# Editing a minibinder against a fructose PTS transporter subunit IIA

The starting design was an 86-residue minibinder that rested its first two helices against fructose PTS transporter subunit IIA from Anaerosalibacter. All structures and binding effects here were computed rather than measured, and may be mistaken.

Target sequence: MDLKDVFFKEGFIFDLKGNDKIEVFDEMIEVLYKNNRIRDKENFKYAILKREEEGPTGIGNGIAIPHGVSDSVNVPTIIYGYKESGLDYESLDDTDVSMVFMIAVPKGSNNEHLKILSQLARTLVHKEVVEGIRNAKSPEEILKVF

Starting binder: MTYKELNQEAREAFGEVIEEVVEEHNASEEEIDVFYVLFLEVMEEFSLSIKEQEPIDEKRVQLNREMLKQDFKDKLLEVVEEFKAQ

Predicted complex (target, then binder):
Amino acid sequence: MDLKDVFFKEGFIFDLKGNDKIEVFDEMIEVLYKNNRIRDKENFKYAILKREEEGPTGIGNGIAIPHGVSDSVNVPTIIYGYKESGLDYESLDDTDVSMVFMIAVPKGSNNEHLKILSQLARTLVHKEVVEGIRNAKSPEEILKVF
Amino acid sequence: MTYKELNQEAREAFGEVIEEVVEEHNASEEEIDVFYVLFLEVMEEFSLSIKEQEPIDEKRVQLNREMLKQDFKDKLLEVVEEFKAQ
């Protein structure tokens, strides 16, 4: 799976407006809905929040990877959001989150969920790559690291 | 060490173990996918364990890097054995 194909043109928000985790989720989910990546905002939001209850998805270095598996997802998708001021996310390393990769996966996707998570982890484990993403100003600059 | 520094050291240590096991066992892409999901899980476990500790005296805090690596390697080797059993 080429991770670039899981992103979409409208799915790069460089100026997240939400003031907390839930507002940021709502903001990102609205973009997913408007672009037909999901067909039911509340059903998908429930899946995201249920996963967040199992353990934090703020994985350190300013990154969060909230993810959900839902029948409301039309196609496997990643949406990127950036909050310059940072977001209190309760991340694993006690730092604020500024880079959010929200992952939407259809039910019955066998191993697609695992592949997306593993490929993100493989890339985002490298501190220099993360700094490149933090400084990115365009979708192209984000996509080139994947 | 700060919580952030401890987290970064653990992340590097676990990443090194994945590279070692992949090379030593010629791991398949399916095995590597599982390794990185486990990586996310052990990072969560590690981070929660250090946050449950009382305030850390920087001079007395030692990351037992070799113990972390061996514990994680054992987990990865279990996956290798599971794939061989299929």

Binder helix 2 ran along the target helix bearing L114, S118, A121, R122 and V125, then reached the target's S91–T95 loop. Binder helix 1 met that loop too, along with target I59. Each trial was compared with the parent sequence, meaning the best design so far.

## Trial 1: Y3R+Y36M

Once Y3R+Y36M was introduced, the design became a weaker binder in the prediction. Binder Y3 had only grazed target D94, while binder Y36 had rested against target S118, A121 and R122. The variant could not be placed reliably. Losing the broad ring at 36 may have hurt, but the two edits were not separated.

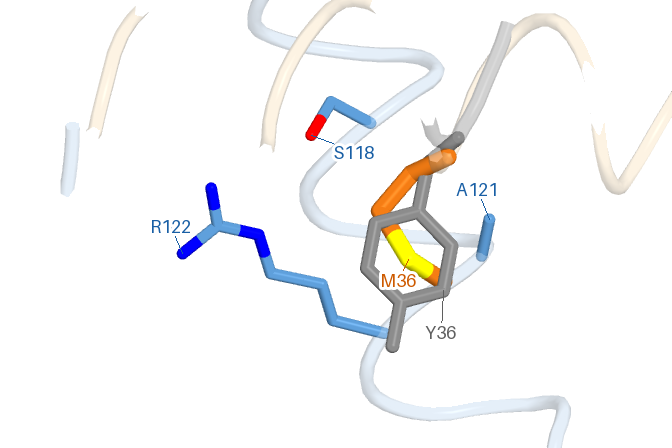
Y36M beside target S118, A121 and R122, with the old side chain gray, the new one orange and target residues blue. In every panel, a dashed line is a polar contact in that particular model; the text goes by what most predictions agree on, which may be fewer bonds.

## Trial 2: D33I

Upon D33I, the complex was predicted to form far less readily. Binder D33 had touched target L114, hydrogen-bonded to S118 and formed salt bridges with K115 and R122. Isoleucine can make none of those polar interactions, which probably explains why no dependable binding mode emerged.

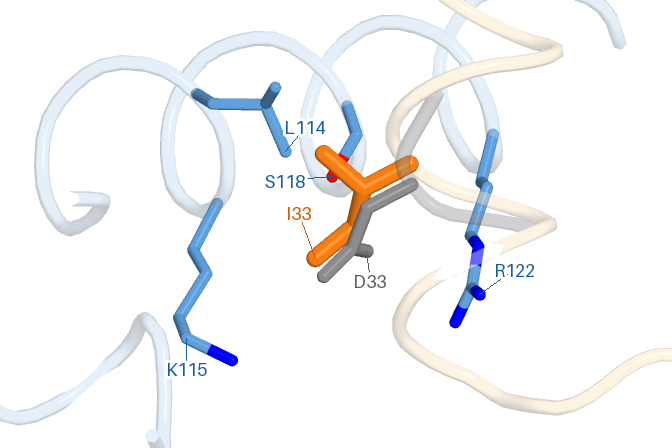
D33I laid onto the parent's pose, near target L114, K115, S118 and R122.

## Trial 3: I32A

Variant I32A was annotated as affinity-preserving in the prediction, and the parent stayed. Binder I32 had leaned on target R122, which alanine hardly reached. Meanwhile, binder E44 gained a salt bridge with target R51, and binder L48 met target P56. The isoleucine contact seemed dispensable, though those gains may have compensated.

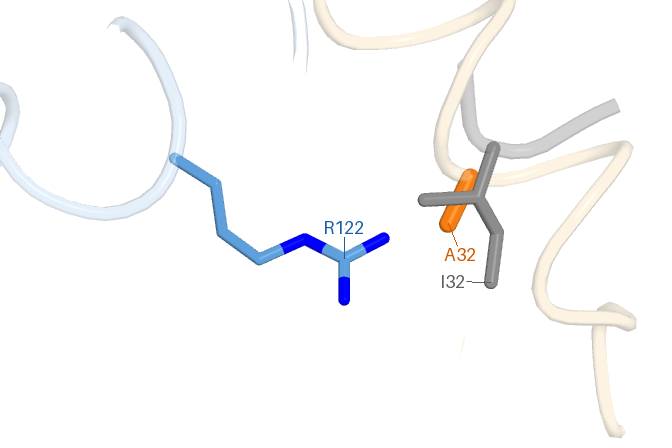
I32A beside target R122.

## Trial 4: N7L+E44Q

With N7L+E44Q introduced, the design was computed to bind neither more tightly nor more weakly, and was not kept. Binder L7 touched target D93, as asparagine had. Binder Q44 gave up the glutamate's contact with target L92, instead lying against G55 and hydrogen-bonding to target R51 and the backbone of G55 and P56. Binder L40 also reached target I65. Position 44 apparently could do without its charge in this pairing.

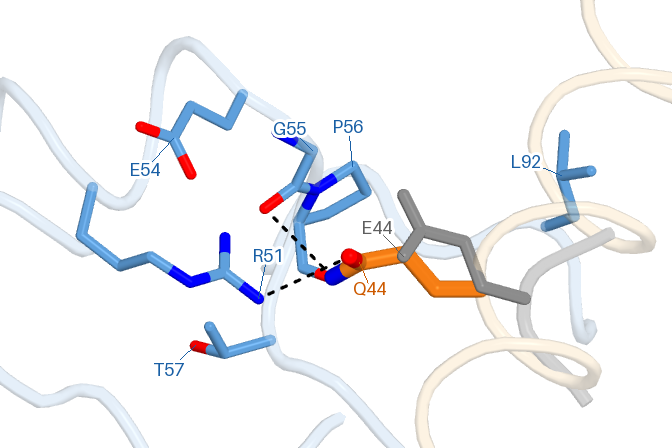
E44Q among target R51, E54, G55, P56, T57 and L92.

## Trial 5: K4I+E29L

Upon K4I+E29L, the modelled complex formed less readily. Binder K4 had touched target T95, and binder E29 had formed a salt bridge with target R122. The variant's placement was uncertain. Leucine cannot pair with arginine's charge, a plausible cost, although K4I may also have contributed.

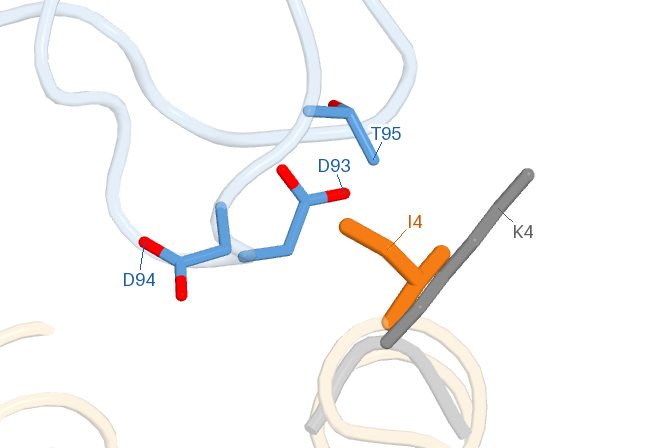
K4I laid onto the parent's pose, near target D93, D94 and T95.

## Trial 6: E44M

Variant E44M was predicted to be affinity-lowering. Binder E44 had lain against target L92, and with methionine no trustworthy pose was found. A greasy side chain might seem a natural partner for leucine, but the nearby target R51 and loop backbone may favor a polar tip, which glutamate and glutamine both offer.

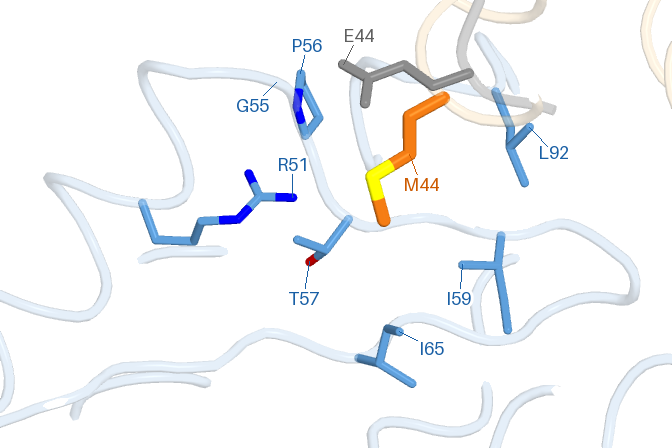
E44M among target R51, G55, P56, T57, I59, I65 and L92.

## Trial 7: R11H

Once R11H was introduced, predicted binding was about unchanged, so the parent remained. The shorter histidine kept binder R11's contact with target V125 but lost its hydrogen bond to the I59 backbone. Binder L40 picked up target I65, and binder E44 formed a salt bridge with target R51, perhaps offsetting the loss.

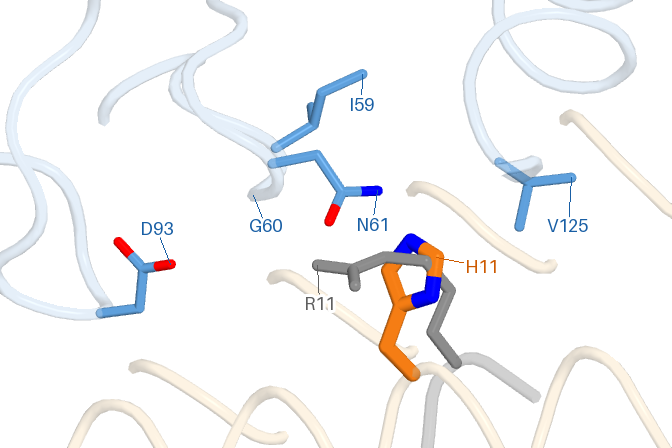
R11H near target I59, G60, N61, D93 and V125.

## Trial 8: Y36S+K51R

Upon Y36S+K51R, the complex was expected to form less readily. Serine removed the binder ring that had covered target S118, A121 and R122. Arginine kept the charge of binder K51 but changed the group that had bonded to target D94 and the S91 backbone. No convincing pose resulted, and either edit could have been responsible.

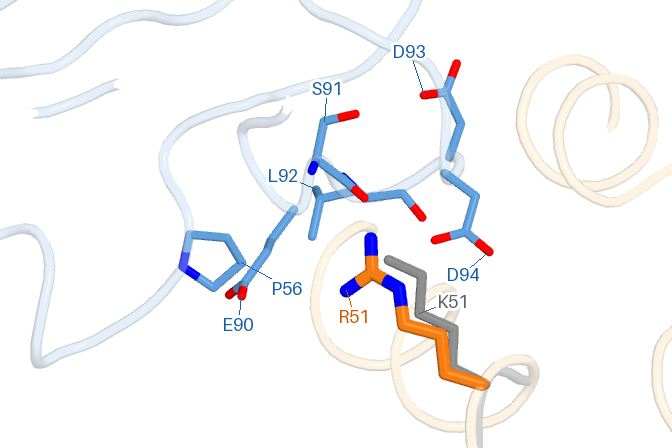
Binder K51R laid onto the parent's pose, near target P56 and E90 through D94.

## Trial 9: I32N

Variant I32N was annotated as strongly affinity-lowering in the prediction. Binder I32's contact with target R122 gave way to an unresolved binding mode. Since alanine had been tolerated, losing that contact does not explain the result. Asparagine is a poorer helix former than either residue and may have unsettled helix 2.

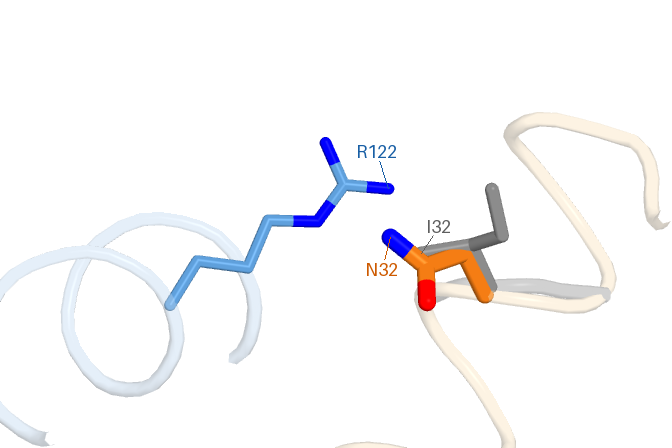
I32N laid onto the parent's pose, beside target R122.

## Trial 10: E44V

Once E44V was introduced, the design became a weaker predicted binder. Binder E44 had touched target L92, whereas the valine variant could not be positioned with any certainty. Like methionine, valine lacks a polar tip, reinforcing the inference that this position benefits from hydrogen-bonding ability.

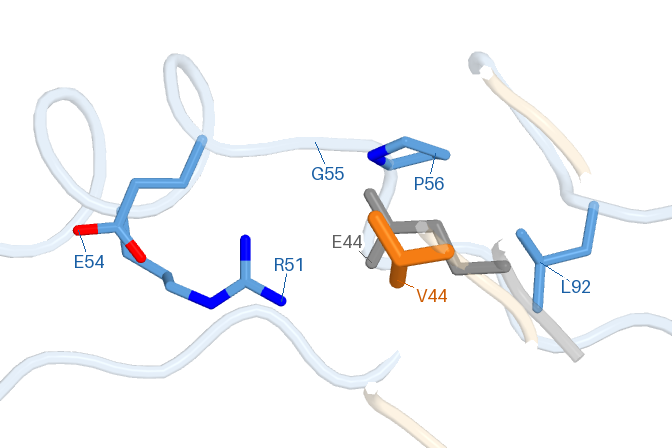
E44V near target R51, E54, G55, P56 and L92.

## Trial 11: N7R+I32L

Upon N7R+I32L, the computed complex formed less readily. Binder N7 had sat against target D93, and binder I32 against target R122. Arginine beside aspartate looks attractive and leucine is a conservative swap, yet no reliable arrangement emerged. The old contacts do not explain this or single out either edit.

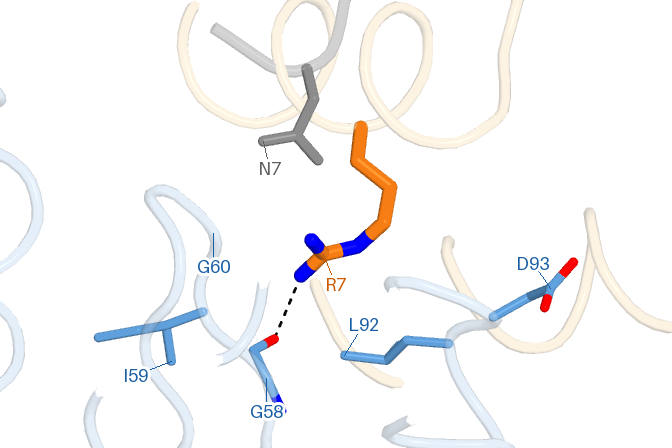
N7R near target G58, I59, G60, L92 and D93.

## Trial 12: I32Y+M43V

Variant I32Y+M43V was modelled as sharply affinity-lowering. Binder I32 had met target R122, and binder M43 had just brushed target L92. The variant's pose was uncertain. Tyrosine might have crowded the arginine, or the short, branched valine might have suited the helix poorly, but neither was tested alone.

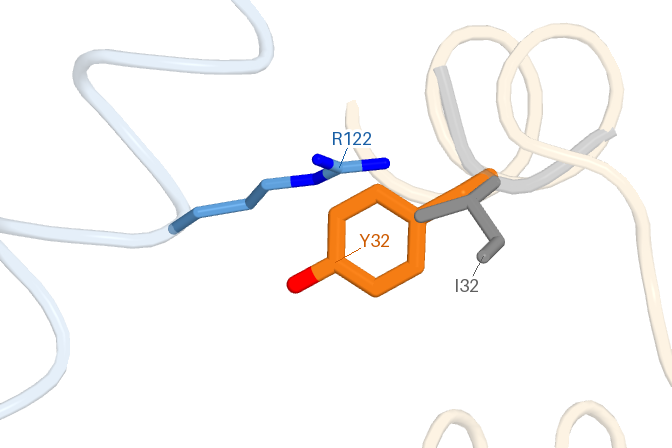
I32Y laid onto the parent's pose, beside target R122.

## Trial 13: D33G+K51F

Once D33G+K51F was introduced, the design was predicted to bind more weakly. Glycine removed binder D33's polar links to target K115, S118 and R122, while phenylalanine could not reproduce binder K51's bonds to target S91 and D94. With polar anchors gone from both ends of the helix 2 contact strip, the lack of a settled pose made chemical sense, though each edit's share was unknown.

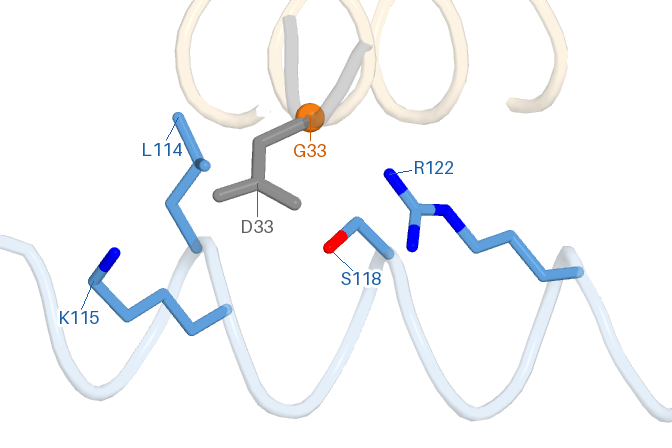
D33G laid onto the parent's pose, near target L114, K115, S118 and R122.

## Trial 14: Y3L

Upon Y3L, the complex was predicted to form more readily, and this variant became the parent sequence. Binder Y3 had only skimmed target D94, but leucine nestled against both D93 and D94. Although those residues are acidic, their backbone and methylene groups offer a surface that the more compact side chain seemed to fit better.

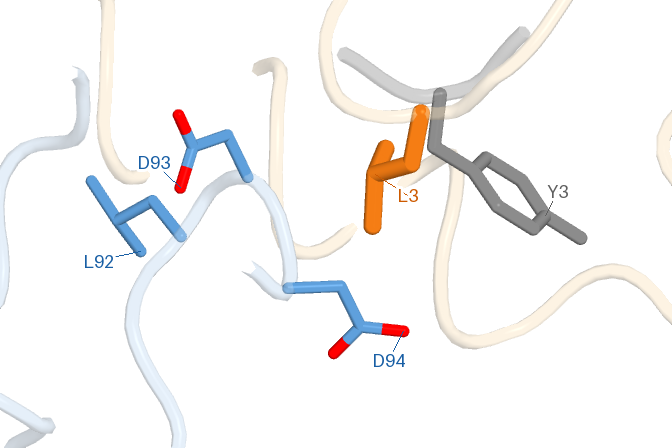
Y3L beside target L92, D93 and D94.

## Trial 15: Q8L+D33N

Variant Q8L+D33N was annotated as severely affinity-lowering in the prediction. In the new parent, binder Q8 hydrogen-bonded to target N61, while binder D33 touched target L114 and hydrogen-bonded to S118. The variant had no credible placement. Leucine cannot make the N61 bond, and asparagine removes a negative charge near target K115 and R122. D33's salt bridges were absent from this parent's model, however, so charge was only a tentative explanation.

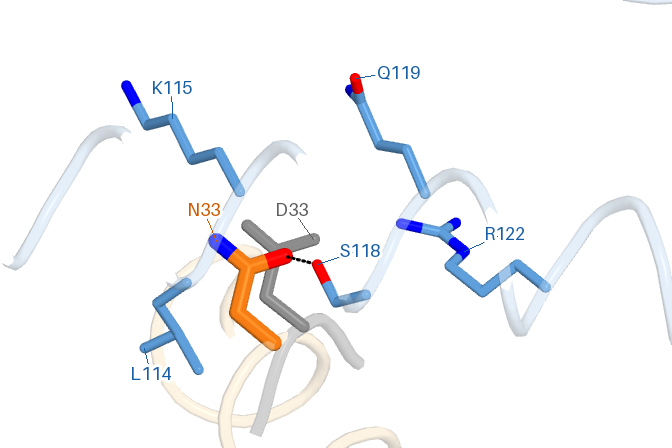
D33N near target L114, K115, S118, Q119 and R122.

## Trial 16: Y36W

Once Y36W was introduced, the design became a much tighter binder in the prediction and took over as the parent sequence. Binder W36 kept tyrosine's contacts with target S118, A121 and R122 and extended to V125. The larger indole probably covered more of this helix face, where small serine and alanine side chains leave room. That reading also fit the poorer paired variants containing methionine or serine here.

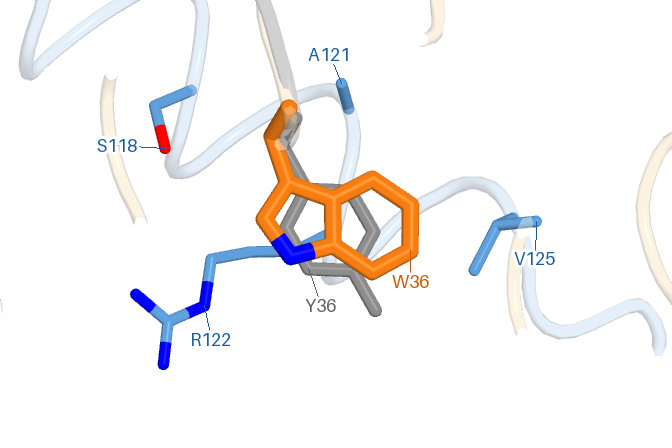
Y36W against target S118, A121, R122 and V125.

## Trial 17: N7V+M43L

Upon N7V+M43L, the modelled complex formed more readily, and both edits were carried forward. Binder V7 kept asparagine's contact with target D93, while binder L43 settled against target L92, which methionine had scarcely reached.

Elsewhere, binder K4 gained contact with target D93, binder Q8 met target K127, and binder S47 regained its hydrogen bond to the target L92 backbone. Binder R11 lost a hydrogen bond to target N61. A closer fit around the L92 loop was a plausible cause, but neither edit could be credited alone.

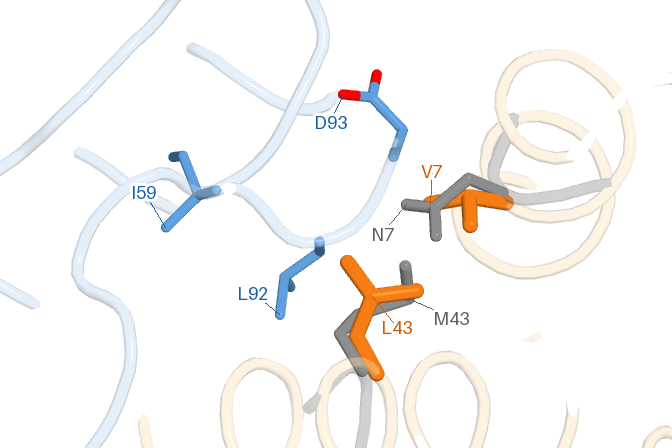
N7V+M43L near target I59, L92 and D93.

## Trial 18: Q8E

Variant Q8E was predicted to be affinity-preserving and was not adopted. Glutamate retained binder Q8's contact with target K127 but lost the hydrogen bond to target N61. No salt bridge with the lysine appeared, so the new charge seemed to add little, and the lost bond seemed to cost little.

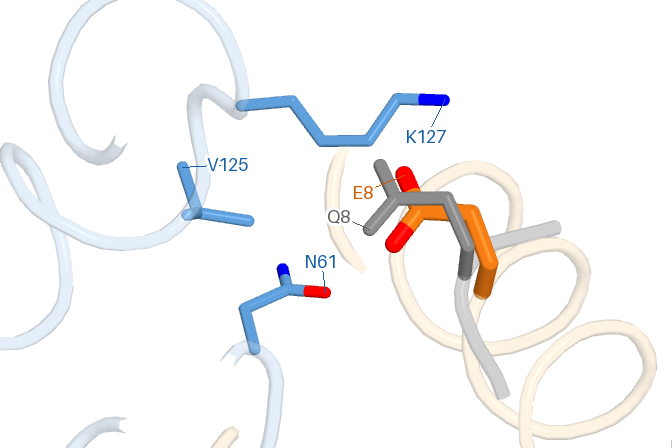
Q8E near target N61, V125 and K127.

## Trial 19: Q8E+V34H

Once Q8E+V34H was introduced, the design was expected to bind about as well as the parent, which was retained. Binder E8 again touched target K127 without bonding to N61. Binder H34 lay against target L114, which valine had only grazed. Since Q8E alone had been neutral, the added histidine contact apparently contributed little.

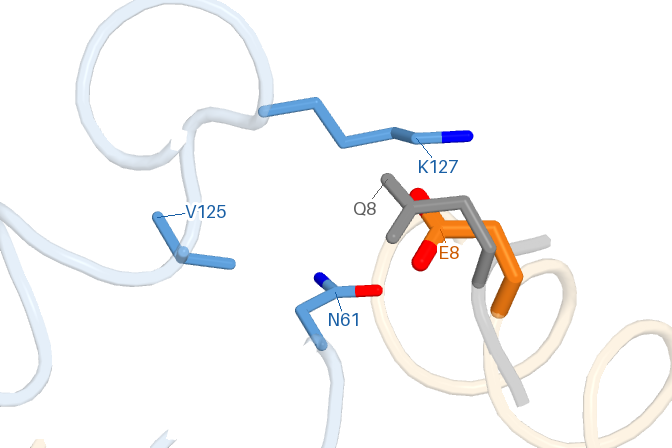
Q8E near target N61, V125 and K127 in the Q8E+V34H variant.

## The resulting design

The best design carried Y3L+N7V+Y36W+M43L. It was predicted to bind far better than the start, with a confidently modelled interface.

Final binder: MTLKELVQEAREAFGEVIEEVVEEHNASEEEIDVFWVLFLEVLEEFSLSIKEQEPIDEKRVQLNREMLKQDFKDKLLEVVEEFKAQ

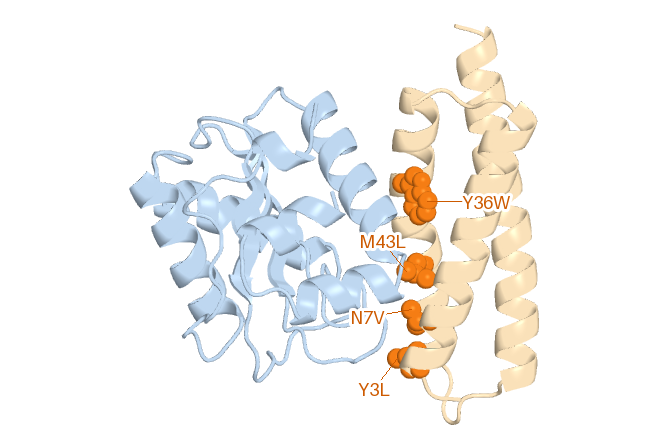
The whole final complex, with the target pale blue, the binder pale orange and the side chains that differ from the start as orange spheres.

## What this target wants from a binder

Along the target helix, the predictions favored a large aromatic at binder position 36, with tryptophan spanning target S118, A121, R122 and V125. Binder V37, F39 and L40 supplied surrounding nonpolar contacts, though they were never varied. Aspartate was preferred at binder 33, where it hydrogen-bonded to target S118 near K115 and R122, and every variant replacing it fared worse.

At the target's S91–T95 loop, the predictions favored compact nonpolar side chains: leucine at binder 3, and valine at 7 together with leucine at 43. They also supported keeping a polar residue at binder 44. Binder S47 and K51 bonded to this loop, and binder E29 paired with target R122, although their individual importance was not isolated. Binder positions 8, 11 and 34 tolerated some change without predicted gain.

The predictions argued against isoleucine at binder 33, methionine or valine at 44, and asparagine at 32, where alanine was acceptable. Shrinking the side chain at 36 also looked unfavorable, though that evidence came from paired edits.